# Reshaping a nanobody against an HxlR-type helix-turn-helix protein

The starting design is a nanobody that sits across helices and a loop of its target, an HTH hxlR-type domain-containing protein.

Starting nanobody: QVQLQESGGGLVQPGGSLRLSCAASGFDLSKYGLSWVRQAPGEGREWVSSISRRRDETYYDDSVKGRFTIARDNVKNTLYLLMDSLKSDDTAVYYCTTFYRDTRKRKFEDVWGQGTQVTVSS

Target: MSEVLTKDDKSGCPKPEDYSLCDHFISAFDIIGKKWNGLIISSLCDTNAMRFKDLARCINKCSDRVLVERLKELEKQDIVKRNVDSKTKIISYTLTEKGAELQPVFDQVHDWADKWA

Here is the predicted structure of the unmutated complex.
């Protein structure tokens, strides 16, 4: 007896007649597909930690207001951690464990961009 | 096991120079962004410098820019901090650090060395 290896409703990616994407994948792209978020996350993957001014310099087409907004949203999603030095009061940003697990995703984007962009 | 080990600190007069080393064992430094962080007595940790994972882009705190140089030697698996024109304000324990990723365990760790003391006094 051979079982056909078909994707069903429990695979998260429904059959073609449904024409829908799985909810987990959609939720992931609500985060990584939003303008500037990929650049913020990949910059933090590359540097361990960045101050706001460093991020603003690296993503110079993003206005400071929008960058603040994106960082607050990423913090709310538990992807970015905002750190305040207790003595100097200097603010820096790092990735959480959840955010850092996106590193292989952006490595592939980098590799693709190096070849085709 | 994954480890970072700093060395090269010491006592130096103002205006002097030191080279700090950070040897990595258990992982390949060339695949990570790396940072130097320092901590003076009774103070919080202060970021000093970073080198990016890709293309070795370098970043410096304004207080050390032009005086300190971060560099990586992939053959020796070692990170360096070349410190010139040292000032008393540079007195601190210096740490190297990275955010290490173990792909087999799907875990990330904040890895720090034990630190090396730099003292600048006349």
């Amino acid at each position: 007896m051979s079982e056909v290896l078909t994707k069903d409703d429990k695979s998260g990616c429904p059959k073609p007649e449904d024409y829908s994407l799985c909810d987990h994948f959609i939720s992931a792209f609500d985060i990584i597909g939003k303008k500037w978020n990929g650049l913020i996350i990949s910059s933090l993957c590359d540097t361990n930690a960045m101050r706001f001014k460093d991020l603003a310099r690296c993503i110079n087409k993003c206005s400071d207001r929008v960058l603040v907004e994106r960082l607050k949203e990423l913090e709310k999603q538990d992807i970015v951690k905002r750190n305040v030095d207790s003595k100097t009061k200097i603010i820096s940003y790092t990735l959480t464990e959840k955010g850092a697990e996106l590193q292989p995703v952006f490595d592939q984007v980098h590799d693709w961009a190096d070849k085709w962009a | 096991q994954v480890q970072l080990q700093e060395s090269g600190g010491g006592l130096v007069q103002p205006g002097g120079s030191l080279r700090l080393s950070c040897a990595a064992s258990g992982f390949d430094l060339s695949k990570y962004g790396l940072s130097w962080v320092r901590q003076a007595p009774g103070e919080g940790r202060e970021w000093v410098s970073s080198i990016s994972r890709r293309r070795d882009e370098t970043y410096y705190d304004d207080s050390v820019k032009g005086r300190f140089t971060i560099a990586r030697d992939n053959v020796k698996n070692t990170l360096y901090l070349l410190m010139d024109s040292l000032k008393s304000d540079d007195t601190a324990v210096y740490y190297c650090t990275t955010f290490y990723r173990d792909t087999r365990k799907r875990k990330f760790e904040d890895v720090w060395g034990q630190g090396t003391q730099v003292t600048v006094s006349s």

Residues are numbered sequentially, not by an antibody scheme, and belong to the nanobody unless marked as the target's. In CDR2, R53 and R54 form salt bridges with the target's acidic D46/D107 patch, while Y59 lies against target T47 and C58. In CDR3, F99, R101 and F108 cover the target helix from A100 to P104.

All structures and outcomes are computed, not measured, reflecting how a structure prediction model rates each interface.

## S52N+K107R

Problem: What does S52N+K107R do to the starting design?

Solution: It is predicted to bind more tightly and becomes the running best. N52 touches target D46 as serine did, while R107 forms a salt bridge to target E97 that lysine lacked. S50 also gains a hydrogen bond to the target's A49 backbone. The bridge may explain the gain, but neither substitution is tested alone.

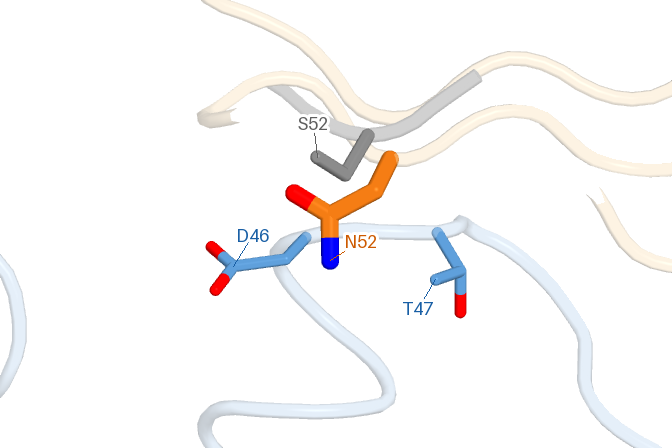
S52N beside target D46 and T47, with the old side chain gray, the new one orange and target residues blue. Dashes in these pictures mark polar contacts in a single prediction; some don't hold up in repeat predictions, and the text doesn't count them.

## G33K+R101N

Problem: How does G33K+R101N compare with the running best?

Solution: It scores far below and is dropped. Previously, G33 grazed target residues 45–48 and R101 rested on target P104; now the nanobody cannot be placed reliably. Lysine may be too bulky for glycine's spot.

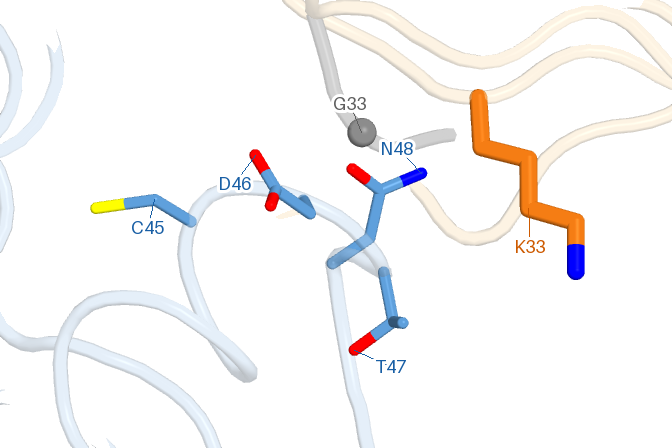
G33K with target C45, D46, T47 and N48.

## E109L+D110E

Problem: What follows from E109L+D110E in CDR3?

Solution: The pair is predicted to be beneficial and is kept. It removes a negative charge, but neither position steadily touches the target before or after, so contacts do not explain the gain.

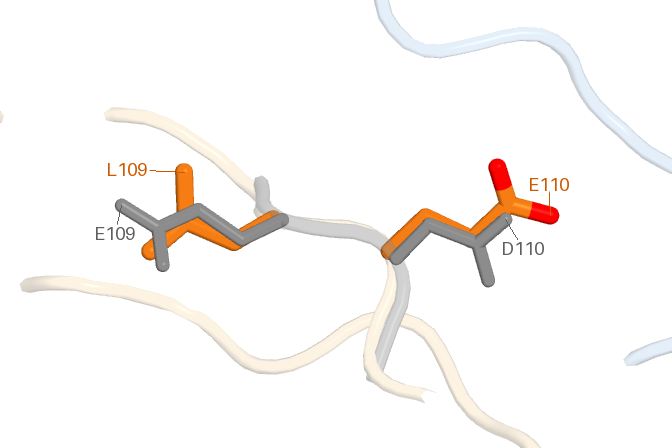
E109L+D110E, with no target residue near enough to draw.

## R53H+F108I

Problem: Does R53H+F108I help or hurt?

Solution: It is expected to hurt badly and is discarded. R53 bridged target D46 and D107, and F108 covered target A100, E101, Q103 and P104. No dependable pose remains, perhaps because histidine lacks arginine's reach and steady charge, and isoleucine lacks a broad ring.

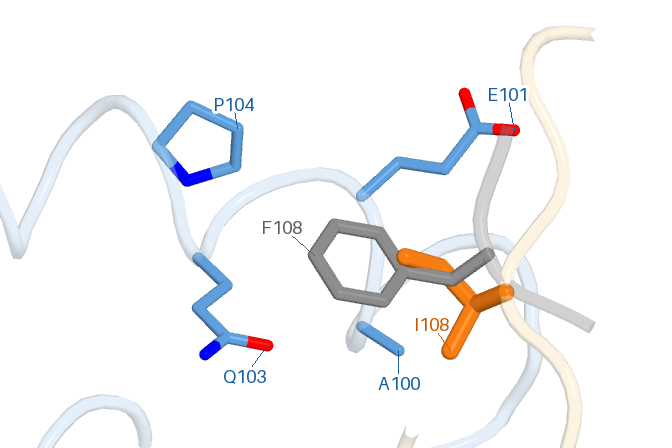
F108I with target A100, E101, Q103 and P104.

## S35V+Y59H

Problem: How does S35V+Y59H fare?

Solution: Predicted binding is much weaker, so the running best stands. S35 hydrogen-bonded to target N48, which valine's side chain cannot do, and Y59 lay against target T47, M50 and D54. The variant's placement is uncertain, and either substitution could be responsible.

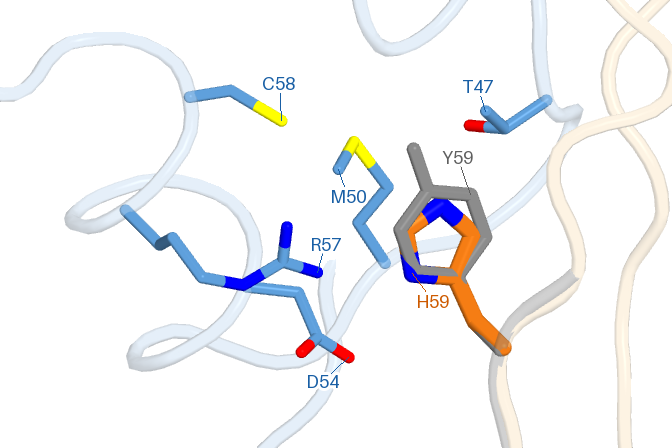
Y59H, laid onto the earlier design's pose, with target T47, M50, D54, R57 and C58.

## L34A

Problem: What happens with L34A in CDR1?

Solution: It is predicted to be helpful and carries forward. Like leucine, alanine only brushes target T47 and N48. Elsewhere, K31 gains a backbone hydrogen bond to target Q103 and Y59 reaches target C58, while N52 leaves target D46. The smaller side chain may help indirectly, by letting the loop settle differently.

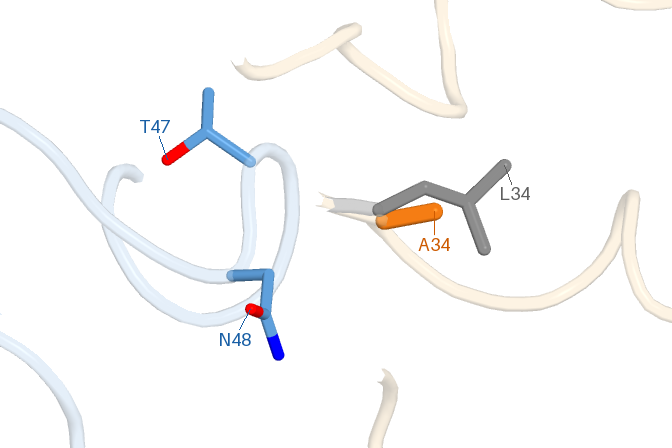
L34A near target T47 and N48.

## Y59L+R101V

Problem: Where does Y59L+R101V rank?

Solution: It scores below the running best and is set aside. L59 keeps tyrosine's contacts with target T47, M50 and D54 but misses C58. V101 gives up target P104 and only grazes Q103. Both shorter side chains seem to cover less surface.

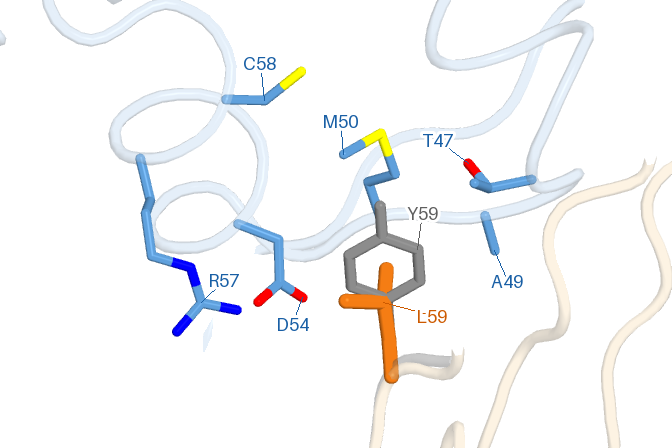
Y59L with target T47, A49, M50, D54, R57 and C58.

## R55D+R104E

Problem: What comes of reversing two charges with R55D+R104E?

Solution: The variant is predicted to bind more tightly and becomes the running best. Neither position holds a target contact before or after, but G33 gains a backbone-to-backbone hydrogen bond with target C45. A shift in loop shape is possible, though the contacts leave the cause open.

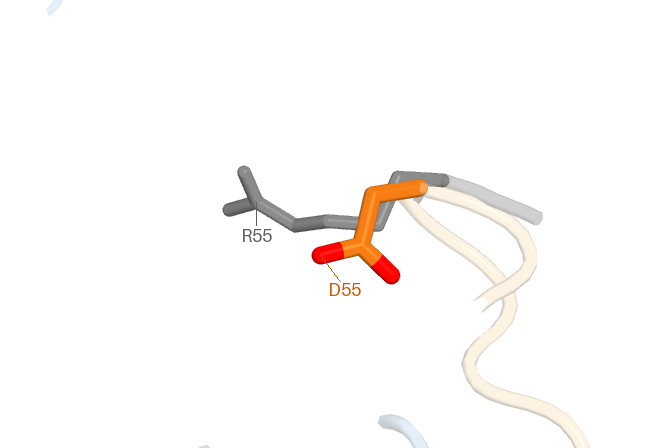
R55D, with no target residue within drawing range.

## F99P+R107N

Problem: What effect does F99P+R107N have?

Solution: It is predicted to be strongly deleterious and is dropped. Proline trades phenylalanine's packing against target L95, T96, E97 and A100 for contact with target N48. Short, neutral N107 loses the salt bridge to target E97. Both losses plausibly contribute.

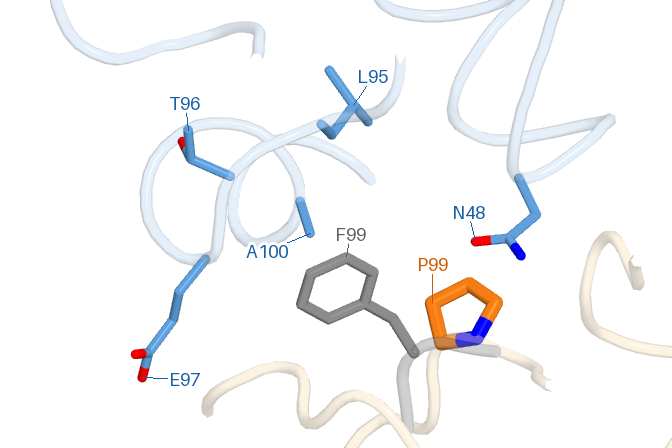
F99P with target N48, L95, T96, E97 and A100.

## R54Q+F108M

Problem: How does the interface respond to R54Q+F108M?

Solution: The variant scores far below the running best, which stays. Q54 still touches target D46 but loses arginine's salt bridges to target D46 and D107 and its contact with H110. M108 adds a backbone hydrogen bond to target E101 but misses P104. Removing charge at the acidic patch is a likely cost.

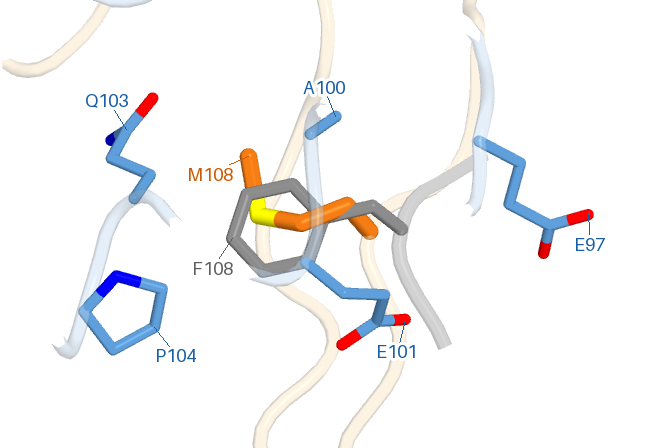
F108M with target E97, A100, E101, Q103 and P104.

## S50G+R107H

Problem: Is S50G+R107H a gain or a loss?

Solution: It is predicted to be very harmful and is not kept. Glycine lacks the hydroxyl through which S50 bonded to the target backbone at T47 and A49. H107 scarcely reaches target E97, arginine's salt-bridge partner. A new bridge from E43 to target K87 apparently cannot compensate.

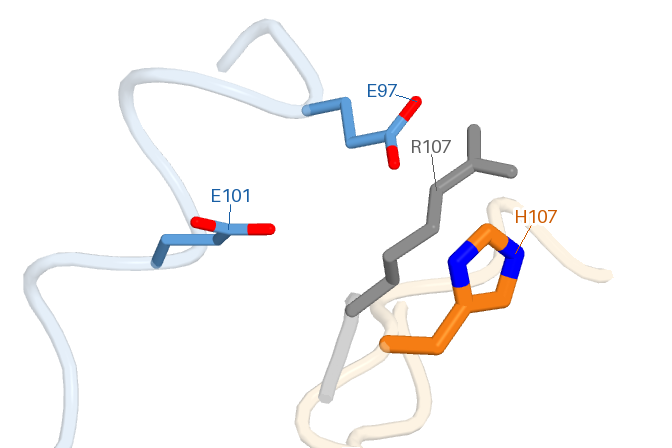
R107H with target E97 and E101.

## R54K+F99I

Problem: What does R54K+F99I change?

Solution: The variant is predicted to bind far more weakly and is discarded. K54 keeps both salt bridges but loses target H110, while I99 keeps target L95 and A100 but loses T96 and E97. The backbone bonds from K31 and G33 also disappear. Shape may therefore matter alongside charge and hydrophobicity.

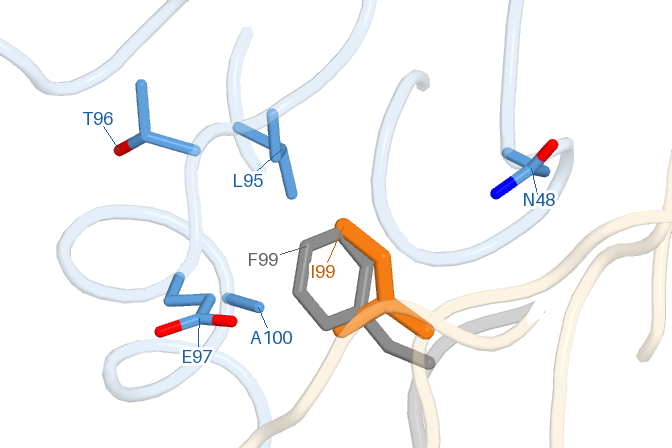
F99I with target N48, L95, T96, E97 and A100.

## F99Q+F108P

Problem: What happens when F99Q+F108P replaces two aromatic rings?

Solution: The pair is expected to hurt and is left out. Q99 exchanges broad packing for a hydrogen bond to the target's L95 backbone. P108 picks up target E97 but loses Q103 and P104. New polar bonds, including one from S35 to the target's T47 backbone, may cushion the loss.

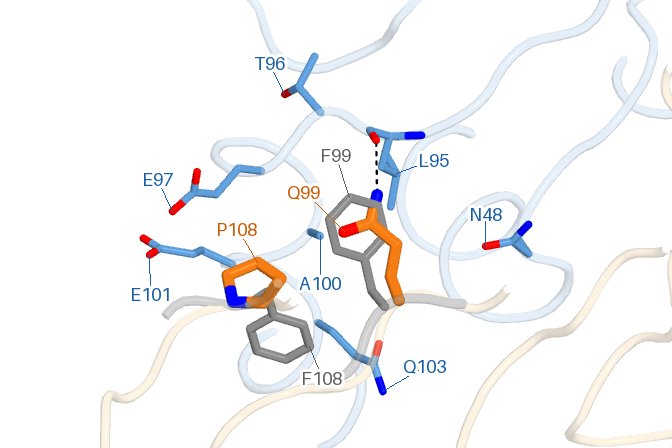
F99Q+F108P with target residues including L95, E97, A100, E101 and Q103.

## N52R+R53Y

Problem: What results when N52R+R53Y shifts an arginine by one position?

Solution: The variant scores far below the running best and is dropped. N52 touched target T47, and R53 paired with target D46 and D107. No convincing pose emerges, suggesting that a neighbouring arginine cannot stand in for R53, or itself crowds the site.

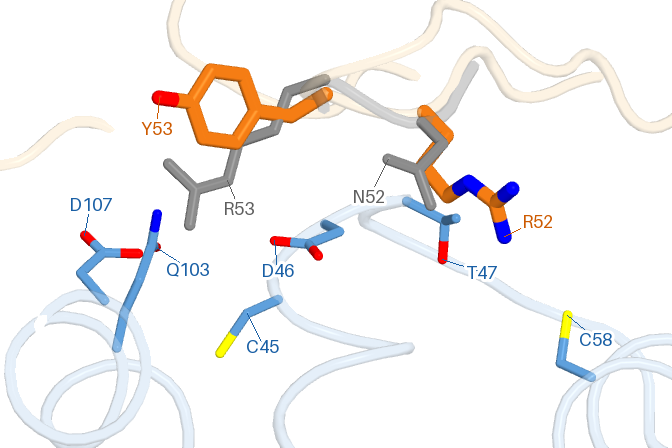
N52R+R53Y with target C45, D46, T47, C58, Q103 and D107.

## Y59G+F99L

Problem: How does Y59G+F99L perform?

Solution: It is predicted to be highly deleterious and is not adopted. Y59 covered target T47, M50, D54 and C58, and F99 covered the patch around target L95. Losing both rings probably removes too much packing, although the new arrangement is too uncertain to read.

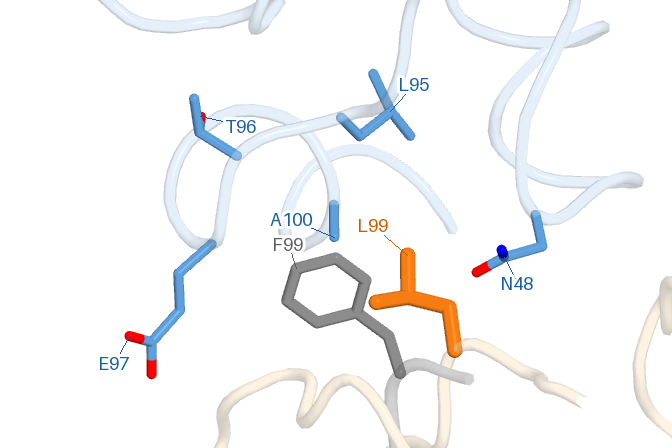
F99L with target N48, L95, T96, E97 and A100.

## S35K+R53H

Problem: What is the outcome of S35K+R53H?

Solution: Much weaker binding is predicted, and the running best is unchanged. S35 bonded to target N48 and R53 to the acidic patch; the variant has no trustworthy pose. Lysine may crowd the loop while histidine weakens charge pairing, but their effects cannot be separated.

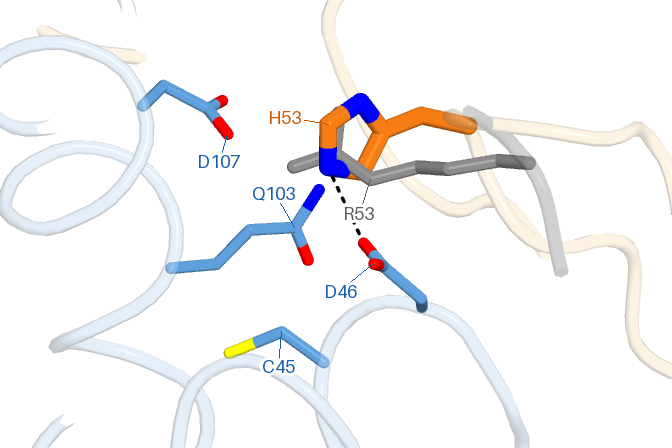
R53H with target C45, D46, Q103 and D107.

## S52N+K107R+E109L+D110E+L34A+R55D+R104E

The overall best design carries these seven substitutions. It has a confidently modelled interface and is predicted to bind far more tightly than the start.

Final nanobody: QVQLQESGGGLVQPGGSLRLSCAASGFDLSKYGASWVRQAPGEGREWVSSINRRDDETYYDDSVKGRFTIARDNVKNTLYLLMDSLKSDDTAVYYCTTFYRDTEKRRFLEVWGQGTQVTVSS

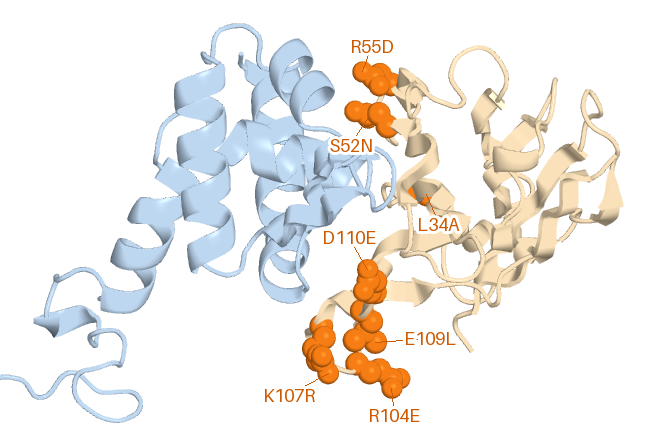
The final complex, with the target pale blue, the nanobody pale orange and changed side chains as orange spheres.

## What this target wants

The predictions favor long, positive side chains facing the target's acids: R53 and R54 at target D46 and D107, and R107 at target E97. They also favor aromatic packing, with Y59 near target M50 and C58, and F99 and F108 along target residues 95–104. Against target residues 45–49, they favor small residues that form hydrogen bonds: G33 through its backbone, and S35 and S50 through their hydroxyls.

Most of these preferences are inferred from paired substitutions; only alanine at 34 is tested alone. Predicted gains mostly accompany changes at positions with little direct contact. The predictions argue against shortening the bridging arginines, replacing the contacting rings, removing those serine hydroxyls or adding bulk at 33 and 35.